# Reading a nanobody interface, mutation by mutation

The starting design is a 124-residue nanobody modelled against a nucleotidyltransferase domain from Bacillota, where it lies across a helix and the neighbouring strand. Every structure and binding effect described here is a prediction, and nothing has been measured.

Target sequence: MPDRIHNIIYQFSQQLKDIMESKLTKVIVYGSYARGDYNSSSDVDVMILVKMSDNEIKKIENQVYDLAFDIEMDTGVDISPIIKNEEQYEYWLDTLPFYKNIHEEGVIVNG

Starting nanobody: EVQLVESGGGVVQPGGSLRLSCAASGFTFRYVFMYWYRQAAGIERELIASIIPRGRTYYADSVKGRFTISRDNSENTMYLQMNSLRAEDTGLYYCVKRPPVGLGRPPGEPRRHWGQGTLVTVSS

Modelled complex:
Amino acid sequence: MPDRIHNIIYQFSQQLKDIMESKLTKVIVYGSYARGDYNSSSDVDVMILVKMSDNEIKKIENQVYDLAFDIEMDTGVDISPIIKNEEQYEYWLDTLPFYKNIHEEGVIVNG
Amino acid sequence: EVQLVESGGGVVQPGGSLRLSCAASGFTFRYVFMYWYRQAAGIERELIASIIPRGRTYYADSVKGRFTISRDNSENTMYLQMNSLRAEDTGLYYCVKRPPVGLGRPPGEPRRHWGQGTLVTVSS
């Protein structure tokens, strides 16, 4: 993962802490940037693990999407964020191929 | 099938106005970031305006205060109102979308879809 992308996602994670405080547990880059097979058309796939229920996530998810938009406009880097409850992610890790792939290939940027 | 169809381009004098439209189909328009890009001859495509589902907007400095992006989610249509047009605004204007945020992206889906473009010519 290029240093520029890592720094941008690290800054994103610091701003996420302003929204979520202690409930933010991990920020994980996955997909092509984590694998190293990205190109100029690739977005940065980001898993955001939180100690929040689905209802709590719904209350703040638009703030997260607005933040990703602001970073895209400032840097030209497309961020594709997903917010998941950490316990649910860990519960399904060995069952759901999507979560298993994130666990195996992901790069933890915060947490 | 994703389709983005631009219209409203034409020839206009400097200082004039045009309104571009982008009719969208084949996806849930209200959940998608939408963009206007332009391309002058011999130059790379330039992002000029963006709008998210909730209506927040971004403008390039070159068009700020002169252009207004908007969207009508009930009609699946995005607009670009262009005022105080200059010769430098001449170019091919593209409607662009990215995949919805907050959902997994299907494998093999392009990061962005582009319309065919509508030509704007500002001539003195």

Numbering runs sequentially along each chain and follows no antibody scheme. The nanobody's first two binding loops, CDR1 and CDR2, cover the helix. Their F33, S50, I52 and Y58 gather around target F69, while R54 and R56 pair with target D66 and D70. CDR3 follows the strand, where its G102 makes a backbone hydrogen bond to target P81. The same loop's R98, R105, R111 and R112 meet an acidic patch formed by target D43, E72 and D78.

Each design is compared with the parent sequence, meaning the best one so far.

## I52S

What happens when CDR2 trades an isoleucine for serine? I52S ranks about level with the parent sequence and is not kept. Isoleucine rests against target F69, which serine only grazes. Binder R56 picks up contact with that ring, perhaps making up the difference.

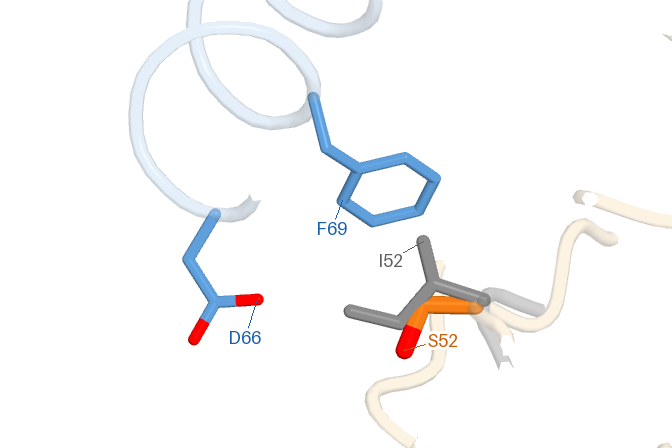
I52S beside target D66 and F69, with the old side chain gray, the new one orange and target residues blue. These views use one predicted model apiece and draw its polar contacts as dashes; the discussion ignores those that don't recur across predictions.

## G102V/L103T

How does CDR3 take two beta-branched residues side by side? G102V/L103T ranks worse. In the parent sequence, G102 bonds to the backbone of target P81 and L103 brushes target I82. The mutant cannot be placed reliably, so its contacts are unknown. Valine may disturb the backbone pairing, but either mutation could be responsible.

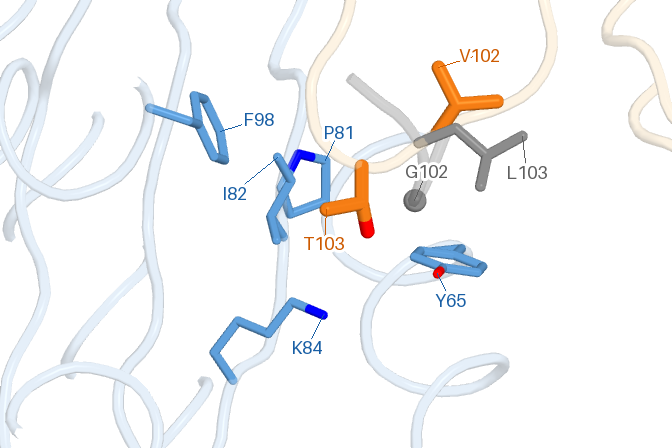
G102V/L103T with target Y65, P81, I82 and F98.

## S50E

Can glutamate replace a small CDR2 serine? S50E is computed to be unfavorable. Serine sits against target F69 and M73, and the mutant yields no trustworthy binding geometry. A longer, charged side chain is plausibly a poor match for those nonpolar neighbours.

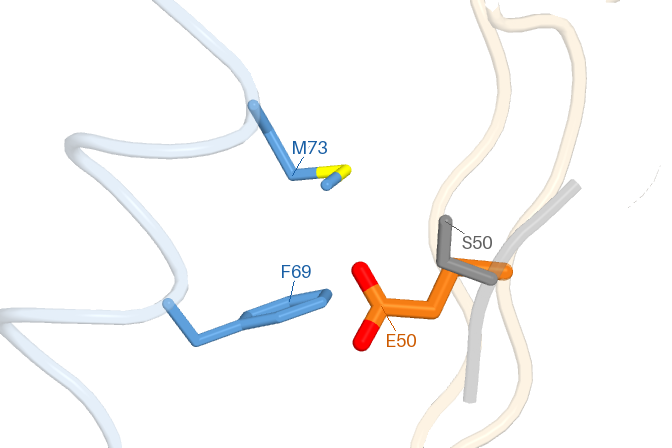
S50E next to target F69 and M73.

## L103V/G104P

What about valine and proline in the middle of CDR3? L103V/G104P outperforms the start by a wide margin in silico and becomes the parent sequence. Position 103 still only skims target I82, but P104 packs against target I82 and F98, where glycine offered almost nothing. Binder V101 also gains contact with target P81.

Proline adds nonpolar surface and restricts the backbone, so it may both fill this site and steady the loop. Because the mutations arrive together, their shares cannot be separated here.

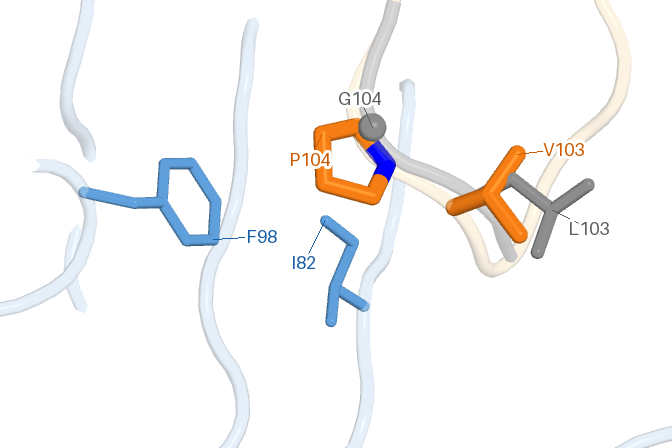
L103V/G104P with target I82 and F98.

## P104T

Can threonine stand in for that proline? P104T is a far poorer predicted binder. Threonine keeps target F98 but loses I82, and binder V101 comes away from target P81. With V103 unchanged, this comparison shows that proline matters in its own right, probably through both packing and loop shape.

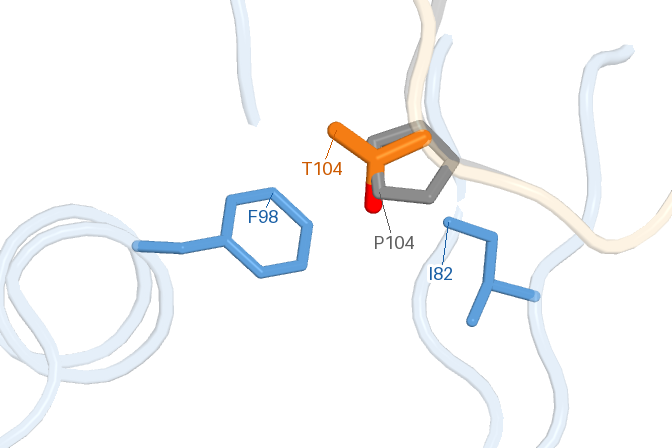
P104T beside target I82 and F98.

## G102Y

What does an aromatic ring do at CDR3 position 102? G102Y ranks far worse. Glycine pairs its backbone with target P81, whereas the tyrosine design has no dependable pose. Both designs that replace this glycine fare poorly, suggesting that the close approach to the strand leaves little room for a side chain.

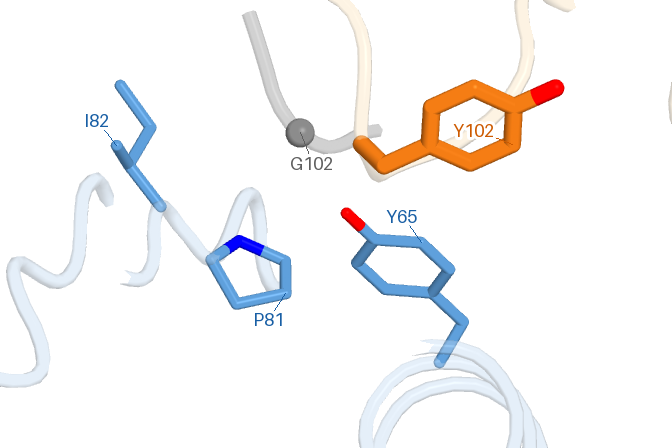
G102Y with target Y65, P81 and I82.

## R98D

What follows from reversing a charge at the base of CDR3? R98D is computed to be strongly unfavorable. Arginine forms a salt bridge with target E72 and hydrogen bonds to target S80 and the I79 backbone. The mutant's placement is uncertain, but aspartate is probably too short for that network and repelled by the nearby acids.

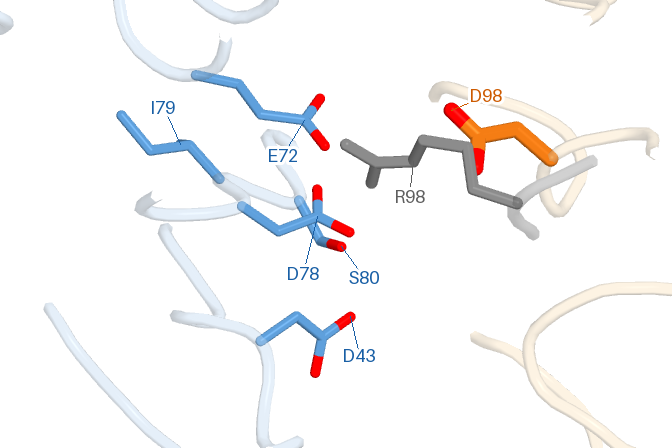
R98D among target D43, E72, D78, I79 and S80.

## R54G

How does CDR2 respond when an arginine becomes glycine? R54G ranks better and is carried forward. Arginine touches target N62 and forms a salt bridge with target D66. Glycine hardly reaches N62, but neighbouring binder P53 now settles against target Y65.

Glycine's backbone freedom may let the loop sit more snugly. A salt bridge can also be worth less than it looks, since forming it means shedding water and immobilizing a long side chain.

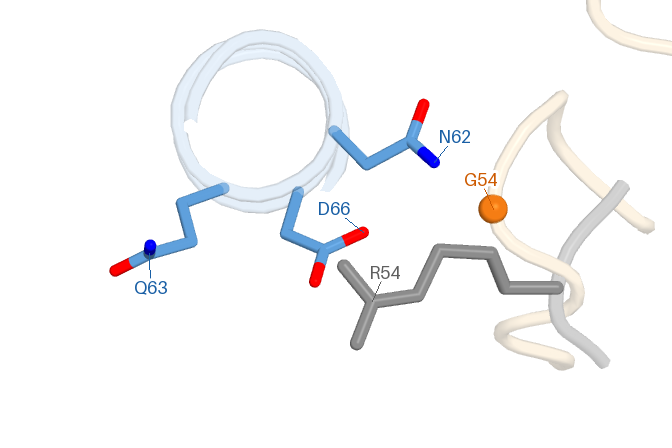
R54G near target N62, Q63 and D66.

## P100L/P104M

Can larger hydrophobic residues take over from two CDR3 prolines? P100L/P104M underperforms badly in silico. Position 100 has only marginal contact with target S80 either way, while M104 keeps target F98 and gives up I82. That echoes P104T, although losing the backbone constraint at position 100 may contribute too.

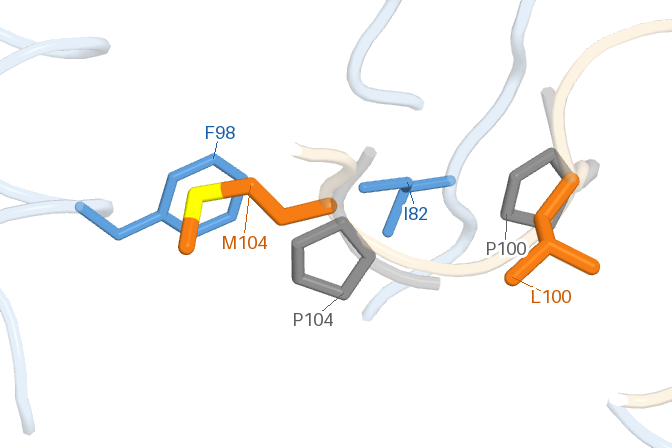
P100L/P104M with target I82 and F98.

## R111K

Is lysine interchangeable with arginine late in CDR3? R111K is a poorer predicted binder. Both residues lie against target S41, but only arginine forms the salt bridge to target D78. Since the charge is unchanged, arginine's reach and broad hydrogen-bonding tip are the likely difference.

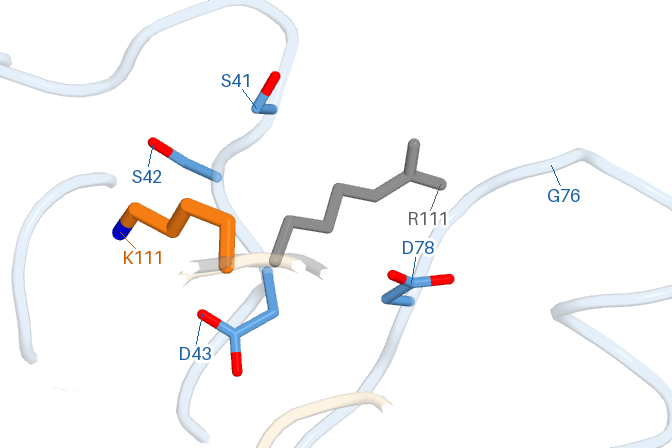
R111K with target S41, D43, G76 and D78.

## I52S in the current parent sequence

What does serine at position 52 do alongside R54G/L103V/G104P? Here I52S ranks far better and joins the parent sequence. Isoleucine presses on target D66 and F69, whereas serine hydrogen bonds to D66 while still touching F69. In CDR1, Y31 gains contact with target Y65 and F33 with target A68. The gain comes despite binder L47 leaving target M73 and binder R30 approaching the similarly charged target K58.

The same mutation makes little difference in the starting design, so its value depends on context. Removing R54 may free D66 for a new partner, though no design isolates that link.

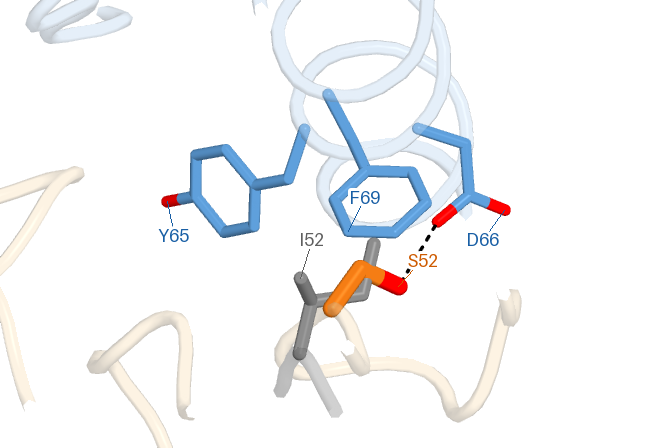
I52S beside target Y65, D66 and F69.

## Y58H

Does a smaller ring change things at the end of CDR2? Y58H ranks about the same, and the parent sequence stays. Histidine covers target F69 and M73 as tyrosine does, which suggests some latitude in ring size and polarity.

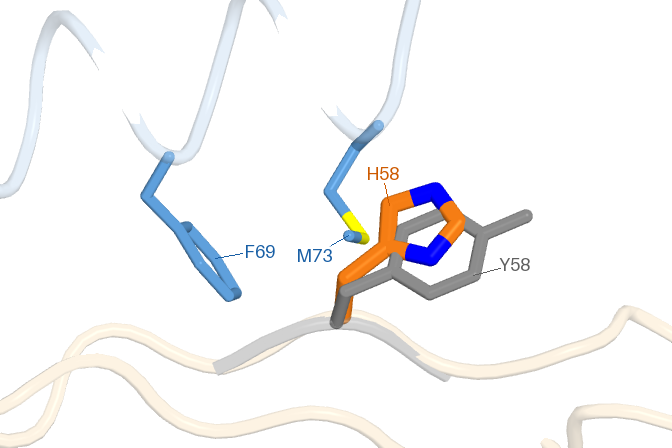
Y58H with target F69 and M73.

## Y58F

And if that tyrosine loses only its hydroxyl? Y58F is computed to be roughly neutral and is not adopted. Phenylalanine preserves the contacts with target F69 and M73. A flat ring, shared by all three residues tried here, appears to be enough.

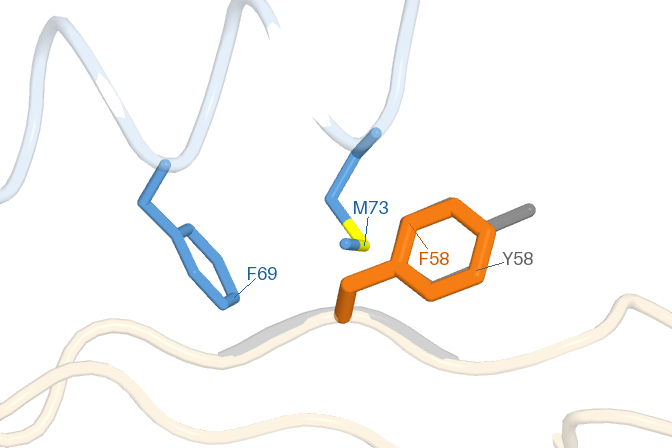
Y58F next to target F69 and M73.

## S52D

How does aspartate compare with the new CDR2 serine? S52D is a much poorer predicted binder. Contact with target F69 survives, but the hydrogen bond to target D66 gives way to two negative charges close together. Binder F33 also loses target Y65. Replacing a hydrogen bond donor with a repelling carboxylate is the likely cost.

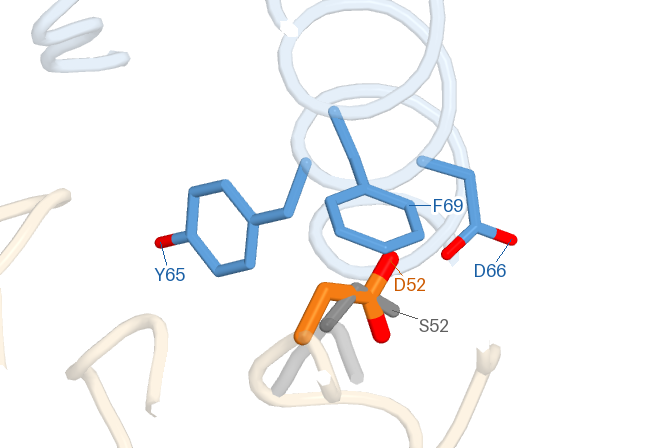
S52D with target Y65, D66 and F69.

## F33Y/V101P

What comes of adding a hydroxyl in CDR1 and a proline in CDR3? F33Y/V101P underperforms in silico. Y33 retains packing with target Y65 and F69 and adds hydrogen bonds to D66 and the helix backbone, but loses target A68. P101 keeps target Y65 and drops valine's contact with target P81. The new hydrogen bonds evidently do not offset the losses, and this pair alone cannot assign the cost.

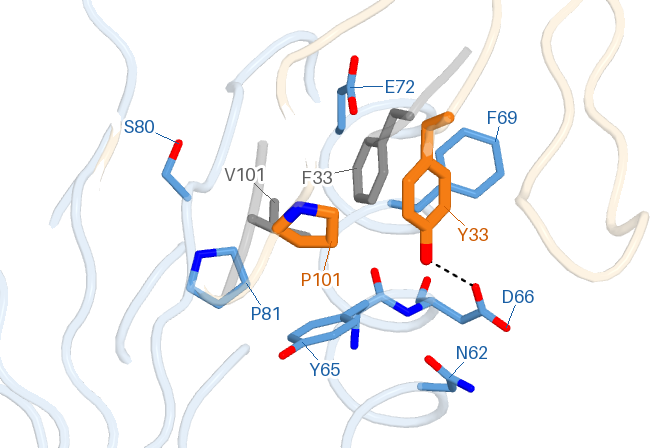
F33Y/V101P among target Y65, D66, F69 and P81.

## S50M/S52I

How do hydrophobic residues fare in place of the two CDR2 serines? S50M/S52I ranks worse. M50 touches target F69 but no longer M73, and I52 cannot hydrogen bond to target D66. Binder Y31 and F33 also lose packing along the helix. Reversing the favorable I52S could account for the decline, so there is no clear verdict on methionine.

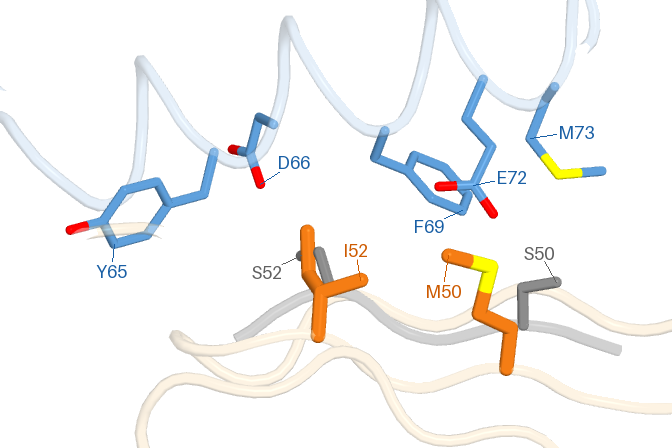
S50M/S52I with target Y65, D66, F69 and M73.

## I51V

What does trimming the isoleucine between those serines do? I51V leaves the ranking essentially unchanged, so I51 stays. Both side chains make only glancing contact with target F69, consistent with a position that contributes little directly to the interface.

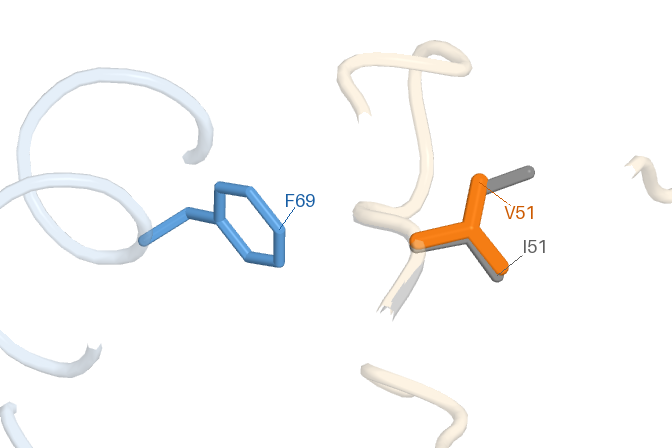
I51V near target F69.

## V101P

How does proline at CDR3 position 101 behave by itself? V101P is computed to be highly unfavorable. It again keeps target Y65 and loses P81, while binder Y31 parts from target Y65 and F33 from target A68. Proline may distort the backbone just before G102.

This single mutation is enough to explain the decline of F33Y/V101P. The pair's milder loss hints that Y33 compensates somewhat, but F33Y is never tested alone.

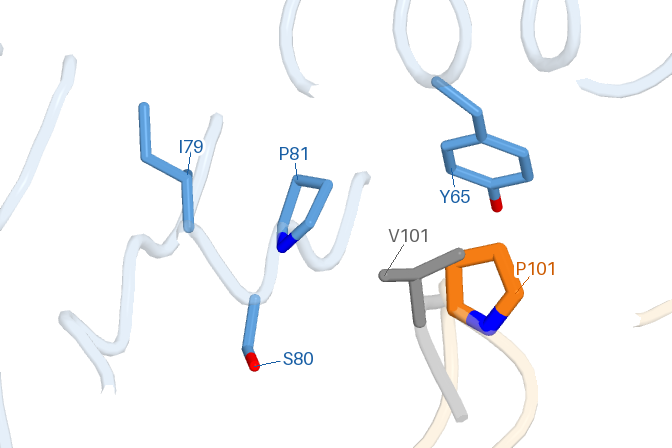
V101P with target Y65, I79, S80 and P81.

## F33R

What happens with arginine in place of the CDR1 phenylalanine at position 33? F33R is a poorer predicted binder. Phenylalanine nestles against target Y65, A68 and F69. Arginine instead forms salt bridges with target D43 and E72 and bonds to the I79 backbone. Binder R98 loses its own links to E72 and I79 and turns to target D43 and D78. The new arginine seems to sacrifice aromatic packing while competing for partners that are already engaged.

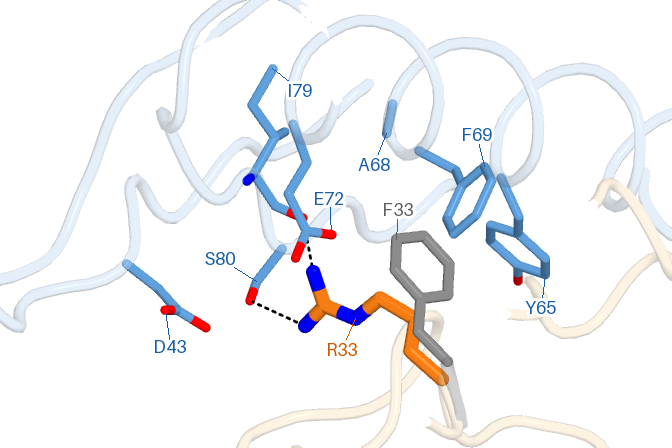
F33R among target D43, Y65, A68, F69, E72 and I79.

## The best design

The top-ranked design carries I52S/R54G/L103V/G104P. It is a far better predicted binder than the start, and its interface is modelled with confidence.

Final nanobody: EVQLVESGGGVVQPGGSLRLSCAASGFTFRYVFMYWYRQAAGIERELIASISPGGRTYYADSVKGRFTISRDNSENTMYLQMNSLRAEDTGLYYCVKRPPVGVPRPPGEPRRHWGQGTLVTVSS

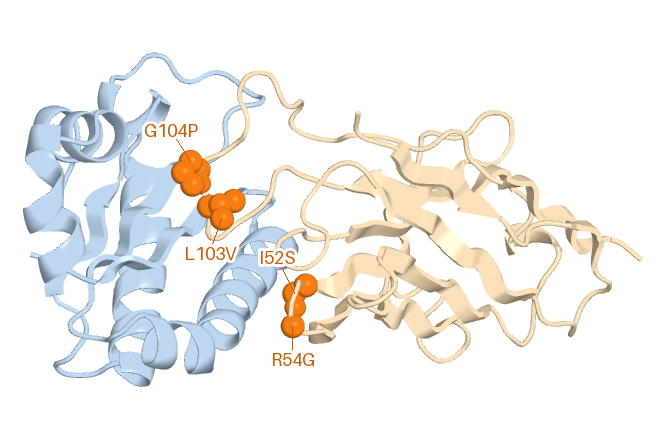
The whole final complex, with the target pale blue, the binder pale orange and side chains that differ from the start shown as orange spheres.

## What this target wants from a binder

Along the target helix, the predictions favor aromatic packing with small residues close by. Binder F33 covers target Y65, A68 and F69, while tyrosine, phenylalanine or histidine at binder position 58 covers target F69 and M73. In CDR2, serine suits position 50, glycine suits 54, and serine at 52 supplies a hydrogen bond to target D66 once the other retained mutations are present.

Along the strand, they favor a particular CDR3 shape: valine at 101 against target Y65 and P81, glycine at 102 for backbone pairing, and proline at 104 against target I82 and F98. Around target D43, E72 and D78, they favor keeping the binder's arginines, with direct support for R98 and R111.

The changes to avoid, by these predictions, are acidic residues at binder positions 50, 52 and 98, bulk at 102, proline at 101 and loss of proline at 104. Extra salt bridges are an unreliable guide on this surface, especially when they cost packing or displace an existing partner.